Scientist: The starting design is a nanobody against a LexA family transcriptional regulator from Citrobacter.

Target: MTKLTDRQQEVLDMLISWQKQYGFPPTNQELATTLGCRSVNTITGHLRALERKGVITINRGIARGIRINTASTDSEAVELLQALLAGEENARLRAIFYLRERGIRV

Starting binder: EVQLVESGGGLVQAGGSLRLSCAASGSTFKDHSNRWYRQAPGKQRELVASISSRGVIFGVDSVKGRFTISRDNAENTLYLQMNSLKPEDTAVYYCWDRPGDWDDTAYWGQGTQVTVSS

The two are predicted to dock like this:
């Protein structure tokens, strides 16, 4: 079970809602600004902690490289895997779109 | 020590409006970070709107232009104005307050039910 500090949860909640609002993650500066932090450095530590706990993945080689690793679609992912194993006609295409919506290259 | 009490929820027809209020005791909202969250049945609690300690406002797309967060420091009250309500806005709405510094503990209200009928 992954436990977050209040500050880590505060950051994660904003990441989730930002992604929902815009369809892409914030930059570190945008996140710091929206959370009322004076410096990106304040946010960087929390982001590293979230990454260490497996809650997000940070691709440092691209702009907007924060990805939320939520298993909010664990049941959806299991359903897709079951569809693939069952040989359902469009399962591969649905799986591709599922992964692309979450920023995974296929 | 800090207690937050939400009010203003209720049953409203789709297209209607509600104004949620959150009163703080044992604290003030001046220079705090404040949020409204909501939780629909069977869903995880989600951030709806925030106003940072520095005054920066954020709101999610599903409510942008419809919901407005504000606070009245003289009345020590946080507000959420909710317009053009939709059935998917049905949830328990929670007030959230983080006093002062980033490291301070955040406090949650008990929640107020908003039900939007079609």
């Amino acid at each position: 079970m992954t436990k977050l500090t209040d500050r880590q949860q505060e950051v994660l909640d904003m990441l989730i809602s930002w992604q929902k609002q815009y369809g892409f993650p914030p930059t570190n500066q945008e996140l710091a600004t929206t959370l009322g932090c004076r410096s990106v450095n304040t946010i960087t530590g929390h982001l590293r902690a979230l990454e260490r706990k497996g809650v997000i993945t940070i691709n440092r080689g691209i702009a907007r490289g924060i990805r939320i690793n939520t298993a909010s679609t664990d049941s959806e992912a299991v359903e897709l895997l079951q569809a693939l194993l069952a040989g359902e006609e469009n399962a591969r295409l649905r799986a591709i779109f599922y992964l692309r919506e979450r920023g995974i290259r296929v | 020590e800090v207690q937050l009490v939400e009010s203003g929820g209720g049953l409203v027809q789709a297209g209607g409006s509600l104004r949620l209020s959150c009163a703080a005791s044992g604290s003030t909202f001046k220079d705090h970070s404040n949020r409204w969250y909501r939780q629909a049945p069977g869903k995880q609690r989600e951030l709806v709107a925030s106003i940072s300690s520095r005054g920066v406002i954020f709101g999610v797309d599903s409510v942008k232009g419809r919901f407005t967060i504000s606070r009245d420091n003289a009345e020590n009250t946080l507000y959420l104005q909710m317009n053009s309500l939709k059935p998917e806005d049905t949830a328990v709405y929670y007030c959230w307050d983080r006093p002062g510094d980033w490291d301070d503990t955040a406090y949650w209200g008990q929640g107020t039910q908003v039900t939007v009928s079609s």

How does it sit?

Colleague: Every structure and binding outcome here comes from computational prediction, with nothing measured. Numbering is sequential along each chain, with no antibody scheme.

The binder lies along a target helix. Its Arg35, Trp96 and Arg98 gather around target Glu10, while Trp102 reaches between that helix and target Leu35 and His46. Further along, binder Leu47 and Phe58 cover target Met14 and Ser17.

Scientist: What does p.Phe58Tyr do in CDR2?

Colleague: Computed binding is about unchanged, so Phe58 stays. The added hydroxyl hydrogen-bonds to target Ser17, but binder Leu47 loses its backbone bond to that serine, which may make it an even trade.

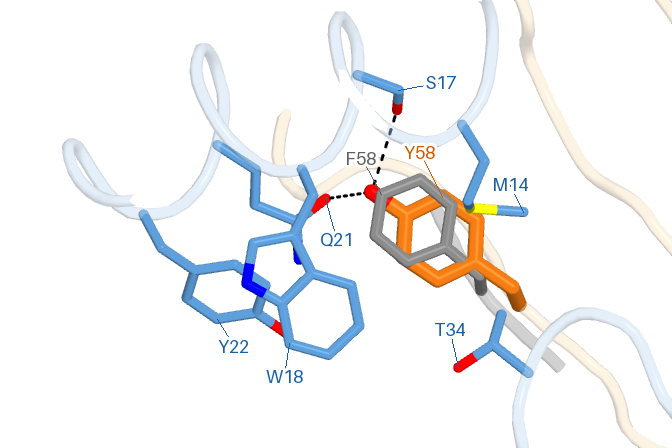
Binder p.Phe58Tyr, old side chain gray and new orange, with target Met14, Ser17 and Trp18 in blue. The close-ups each come from a single predicted structure, whose polar contacts are dashed; the description keeps to bonds found in a majority of the models.

Scientist: And p.Asp103Ser in CDR3?

Colleague: Predicted affinity increases, making this the running best. The contacts don't explain why: position 103 gives up its backbone bond to target Arg7, and neighboring binder Trp102 no longer holds a steady contact.

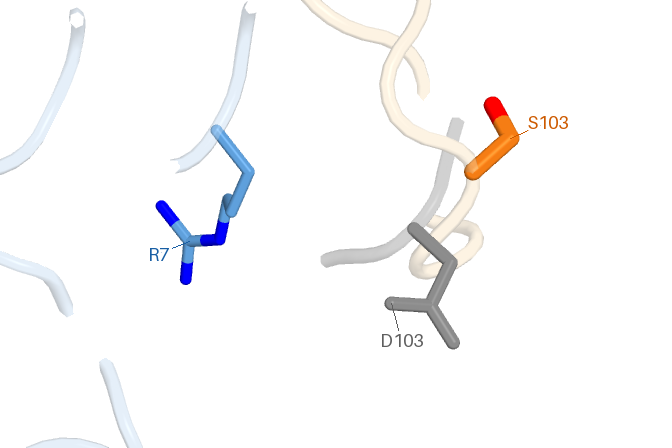
Binder p.Asp103Ser with target Arg7.

Scientist: What about p.Val56Phe+p.Gly59Tyr+p.Arg98Met+p.Trp102Asp, across CDR2 and CDR3?

Colleague: That mutant is computed to be unfavorable. Methionine still lies against target Arg7 and Glu10 but cannot keep arginine's salt bridge to Glu10. Contacts at the other three positions change little, though no single mutation can take the blame.

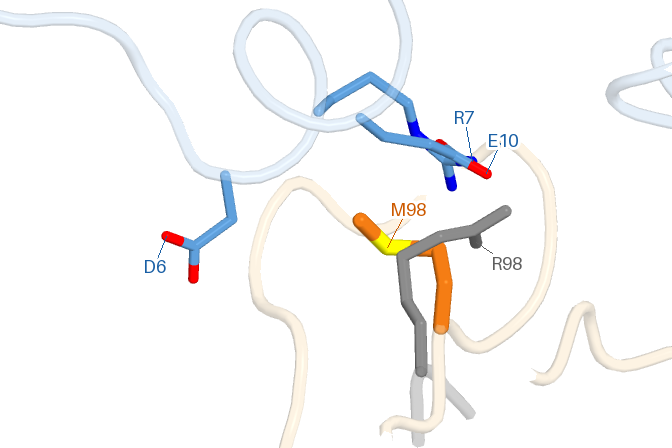
Binder p.Arg98Met with target Asp6, Arg7 and Glu10.

Scientist: How does p.Arg35Gly fare in CDR1?

Colleague: Computed binding goes down sharply. Arginine rests against target Glu10 and hydrogen-bonds to its backbone. Glycine has no side chain to do either, a likely cause, although the mutant cannot be placed reliably.

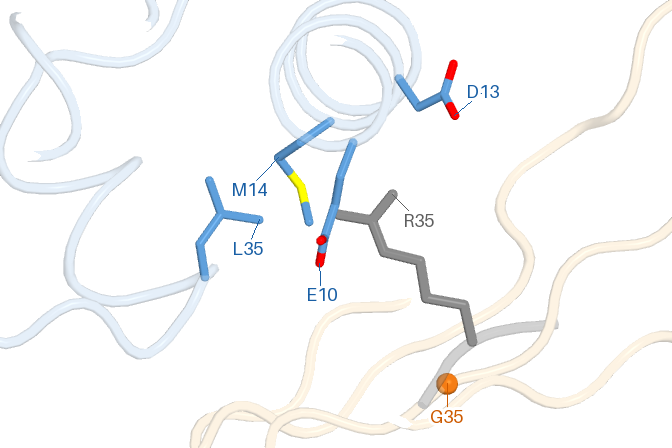
Binder p.Arg35Gly with target Glu10, Asp13, Met14 and Leu35.

Scientist: And p.Arg35Leu+p.Arg98Asp?

Colleague: The pair is predicted to be very damaging. Asp98 gains a salt bridge to target Arg7 but puts negative charge beside target Glu10, which the new leucine only grazes. Taking both positive partners from that glutamate probably outweighs the gain.

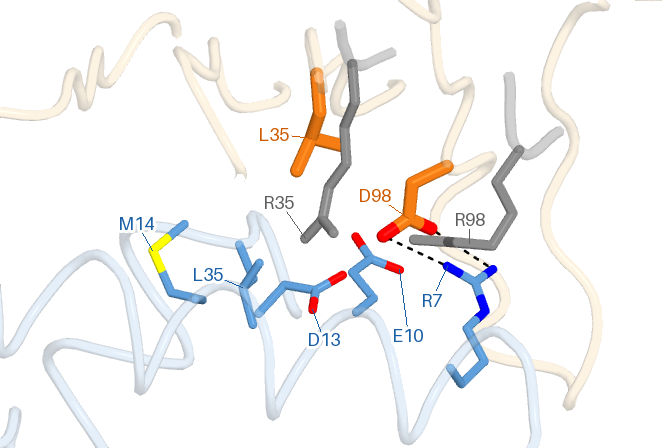
Binder p.Arg35Leu+p.Arg98Asp with target Arg7, Glu10 and Asp13.

Scientist: What happens with p.Ser52Arg+p.Ser53Asp in CDR2?

Colleague: Predicted affinity decreases greatly. Both serines skim the target near its Gly36. Arg52 reaches the backbone of target Thr33, but binder Arg35 and Tyr37 lose their hydrogen bonds to target Glu10 and Asp13. The larger, charged residues may unsettle the central fit.

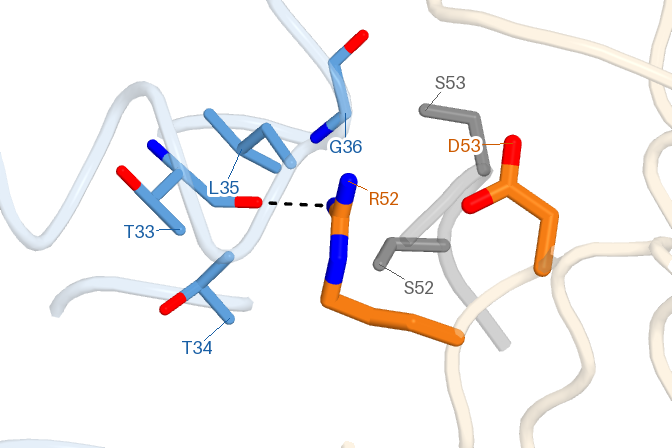
Binder p.Ser52Arg+p.Ser53Asp with target Thr33, Thr34, Leu35 and Gly36.

Scientist: And p.Gly59Leu?

Colleague: It is predicted to be very harmful. Gly59 hardly meets target Gln21, and the mutant has no trustworthy placement, so contacts offer no explanation. Perhaps the position beside binder Phe58 needs glycine's small size or flexibility.

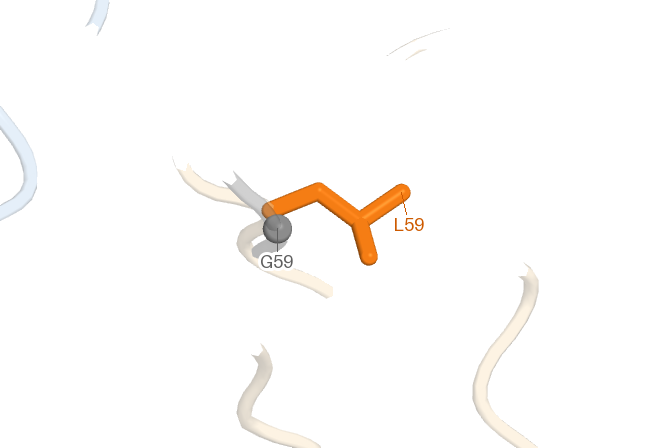
Binder p.Gly59Leu laid onto the earlier design's pose, with no target residue close enough to draw.

Scientist: What does p.Trp102Gln do?

Colleague: Computed binding goes up, and the mutation joins the running best. Neither residue holds a steady target contact in this background, so the effect may be indirect. Binder Ser33 gains a hydrogen bond to target Glu10, and binder Ser52 settles against target Leu35.

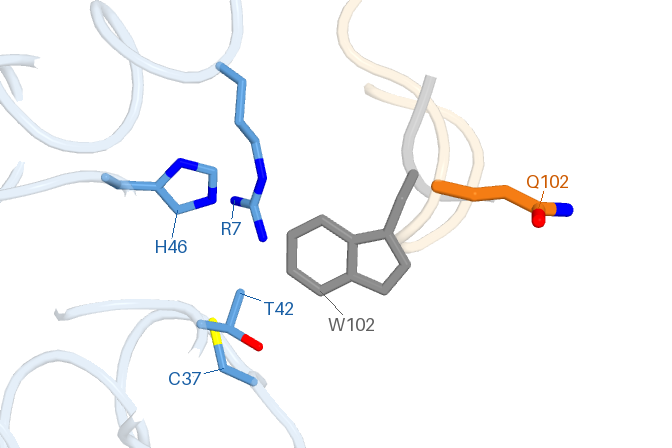
Binder p.Trp102Gln with target Arg7, Cys37, Thr42 and His46.

Scientist: How about p.Ser33Asn+p.Asp104Glu, in CDR1 and CDR3?

Colleague: Together they are computed to be favorable, and both carry forward. The contacts don't account for it: Asn33 loses serine's bond to target Glu10, and Glu104 sits more loosely by target Arg7.

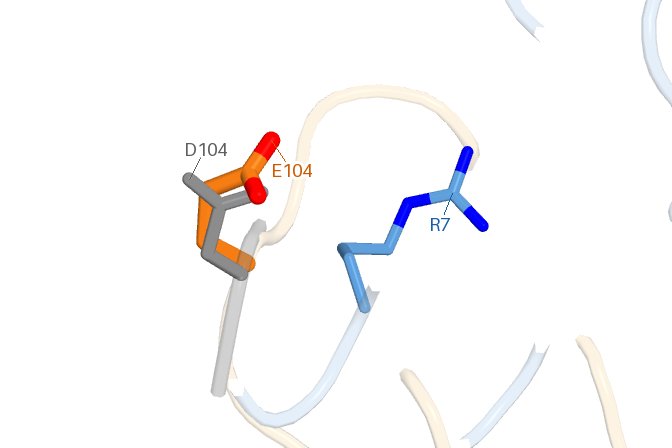
Binder p.Asp104Glu with target Arg7.

Scientist: And the reversal p.Glu104Asp alone?

Colleague: It is predicted to be harmless, with no real gain, so Glu104 stays. The shorter aspartate packs against target Arg7 and makes a backbone-to-backbone bond with it. Since that matters so little, Asn33 probably supplies the preceding improvement.

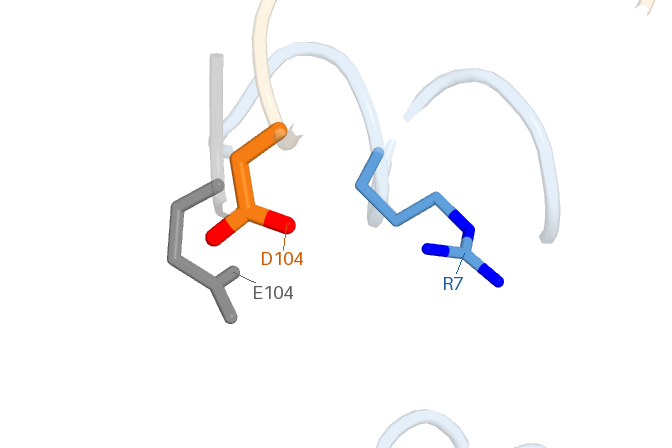
Binder p.Glu104Asp with target Arg7.

Scientist: What of p.Arg35Lys+p.Ser103Gln?

Colleague: Predicted affinity decreases. Lysine forms a salt bridge with target Glu10 but loses arginine's bond to its backbone, while position 103 stays peripheral. Arginine's branched hydrogen-bonding group may matter beyond its charge, though the two mutations aren't separated.

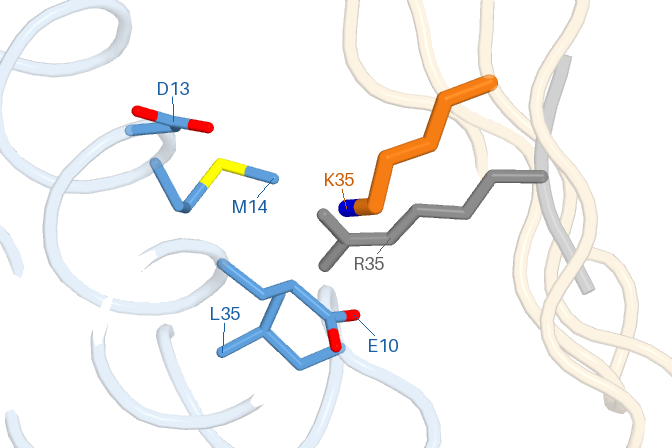
Binder p.Arg35Lys with target Glu10, Asp13, Met14 and Leu35.

Scientist: And p.Arg98Glu+p.Asp101Asn in CDR3?

Colleague: This is computed to be strongly unfavorable, and no dependable pose emerges. Asp101 only brushes the target beforehand, whereas Arg98 pairs with target Glu10. Reversing that charge plausibly turns attraction into repulsion, but Asn101 may contribute.

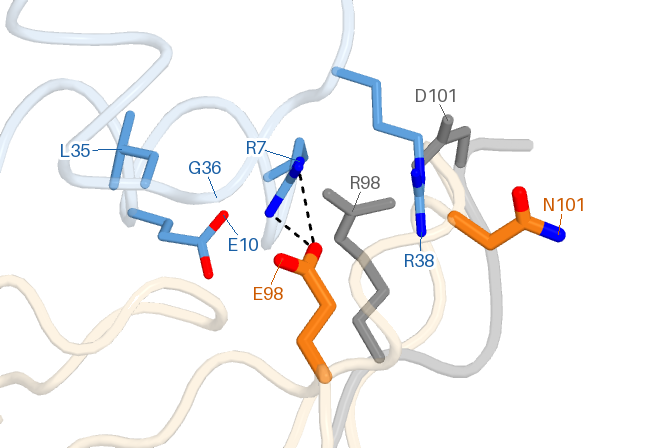
Binder p.Arg98Glu+p.Asp101Asn with target Arg7, Glu10, Gly36 and Arg38.

Scientist: What does p.Gly59Tyr+p.Ala106Gly give?

Colleague: Computed binding goes down. In CDR3, Gly106 keeps the backbone bond to target Asp6 but loses the packing of alanine's methyl group. Tyr59 adds bulk without a firm contact, and the salt bridge from binder Glu46 to target Lys20 disappears. Either mutation could be responsible.

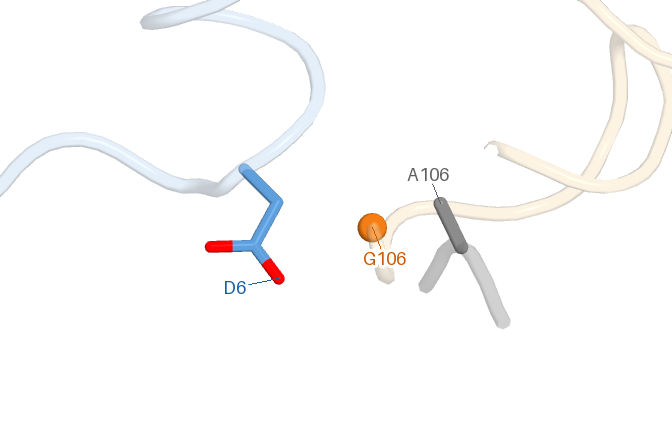
Binder p.Ala106Gly with target Asp6.

Scientist: And p.Asn33Ser+p.Gly59Tyr+p.Glu104Asp+p.Ala106Gly?

Colleague: The combination is predicted to be severely damaging. Ser33 bonds to target Glu10, and Asp104 to the backbone of target Asp6 and Arg7. However, binder Leu47 loses its packing against target Met14 and Ser17, and binder Glu46 again loses its bridge. Extra loop bonds apparently cannot replace those framework contacts.

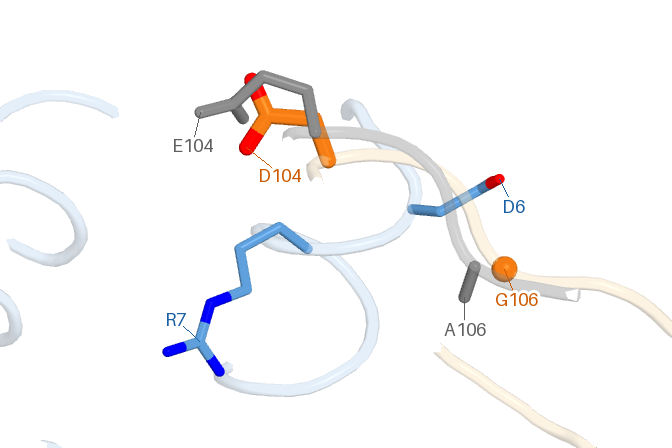
Binder p.Glu104Asp+p.Ala106Gly with target Asp6 and Arg7.

Scientist: What about p.His32Asp+p.Asn33Ser+p.Trp96Lys+p.Gln102Trp, in CDR1 and CDR3?

Colleague: It is predicted to be advantageous and becomes the running best. Where Trp96 only packs against target Glu10, lysine adds salt bridges to target Asp6 and Glu10. Unlike the glutamine, Trp102 nestles among target Val11, Leu35, Cys37 and Ile43, a largely nonpolar patch suited to its broad ring, and hydrogen-bonds to target His46.

Binder Ser33 and Arg35 now bond to the backbone of target Leu35, while binder Asp32, like the histidine, has no lasting contact. The credit belongs to the four mutations together.

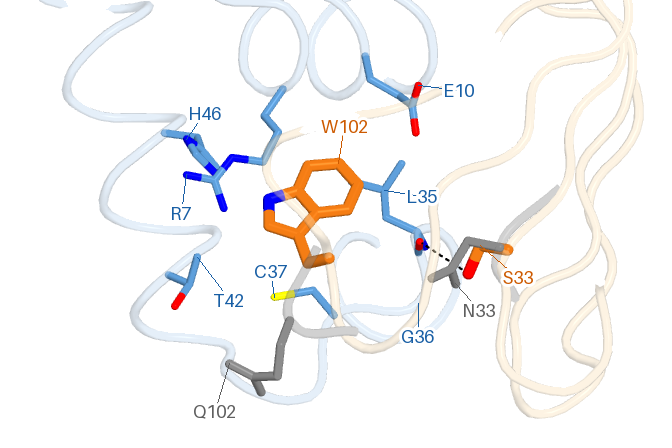
Binder p.Asn33Ser+p.Gln102Trp, the old binder laid onto the new pose, with target Arg7, Glu10, Leu35, Cys37 and His46.

Scientist: How does p.Ser33Thr fare?

Colleague: Predicted affinity decreases. Threonine keeps a hydroxyl but loses the bond to the backbone of target Leu35, perhaps because its extra methyl group hinders the necessary orientation.

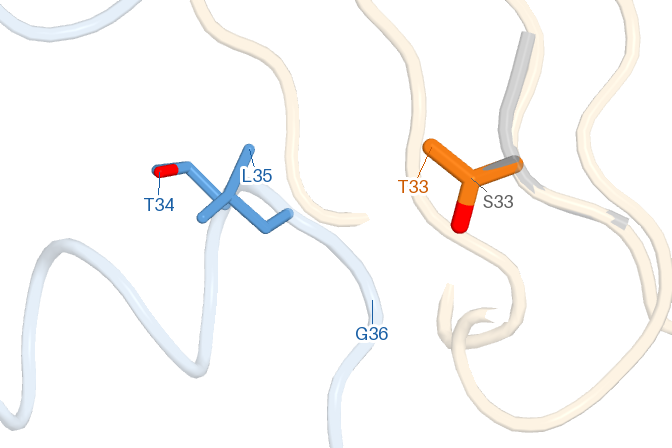
Binder p.Ser33Thr with target Thr34, Leu35 and Gly36.

Scientist: And p.Lys96Trp+p.Trp102Asp?

Colleague: Computed binding goes down steeply, and the pose shifts. Position 96 loses both salt bridges, and the small, charged Asp102 keeps none of tryptophan's contacts. Binder Ser33 and Arg35 also release the backbone of target Leu35. Both mutations may contribute.

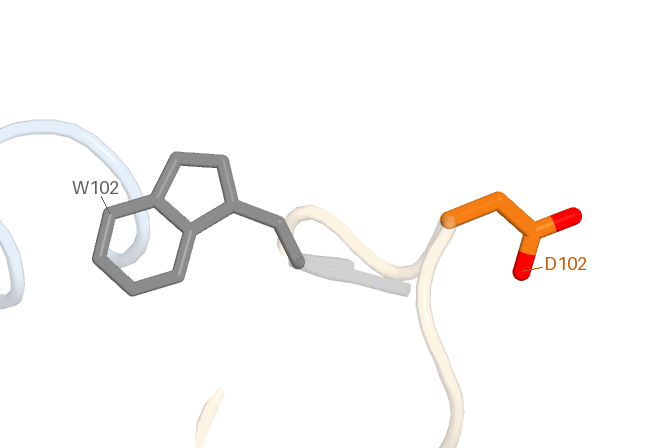
Binder p.Trp102Asp, the old binder laid onto the new pose, with no target residue close enough to draw.

Scientist: Which design is best overall?

Colleague: The one carrying p.His32Asp+p.Trp96Lys+p.Asp103Ser+p.Asp104Glu relative to the start, with Ser33 and Trp102 restored. Its predicted binding is far better than the starting design's, and its interface is modelled with confidence.

Its sequence: EVQLVESGGGLVQAGGSLRLSCAASGSTFKDDSNRWYRQAPGKQRELVASISSRGVIFGVDSVKGRFTISRDNAENTLYLQMNSLKPEDTAVYYCKDRPGDWSETAYWGQGTQVTVSS

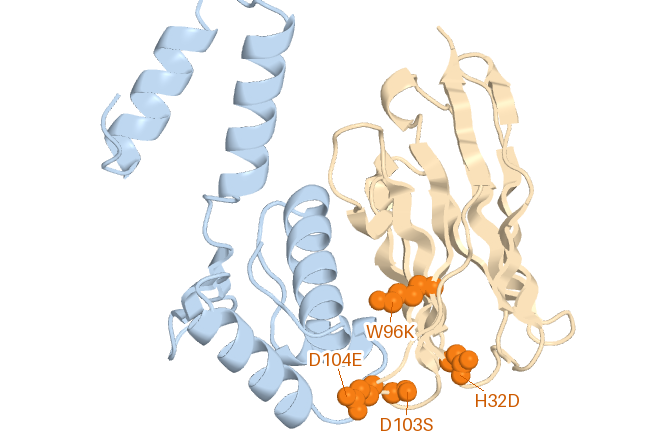
The whole final complex, target pale blue and binder pale orange, with side chains that differ from the start as orange spheres.

Scientist: So what does this target want from a binder?

Colleague: The predictions favor positive side chains around target Asp6 and Glu10: arginine at binder positions 35 and 98, and lysine at 96. Only Arg35 has support from a single mutation. They also favor tryptophan at 102 when it can reach the patch by target Val11 and His46; in a background where it makes no steady contact, glutamine does better. Alongside the engaged tryptophan, serine at 33 bonds to the target backbone and is preferred to threonine.

Further along the helix, the modelled interface uses binder Tyr37 to bond with target Asp13, binder Glu46 to pair with target Lys20, and the binder's nonpolar Leu47 and Phe58 to cover target Met14. Tyrosine is tolerated at 58.

The predictions argue against bulk in place of binder Gly59 and, from combined mutations only, against acids at 98 or 102 and larger, charged residues at 52 and 53.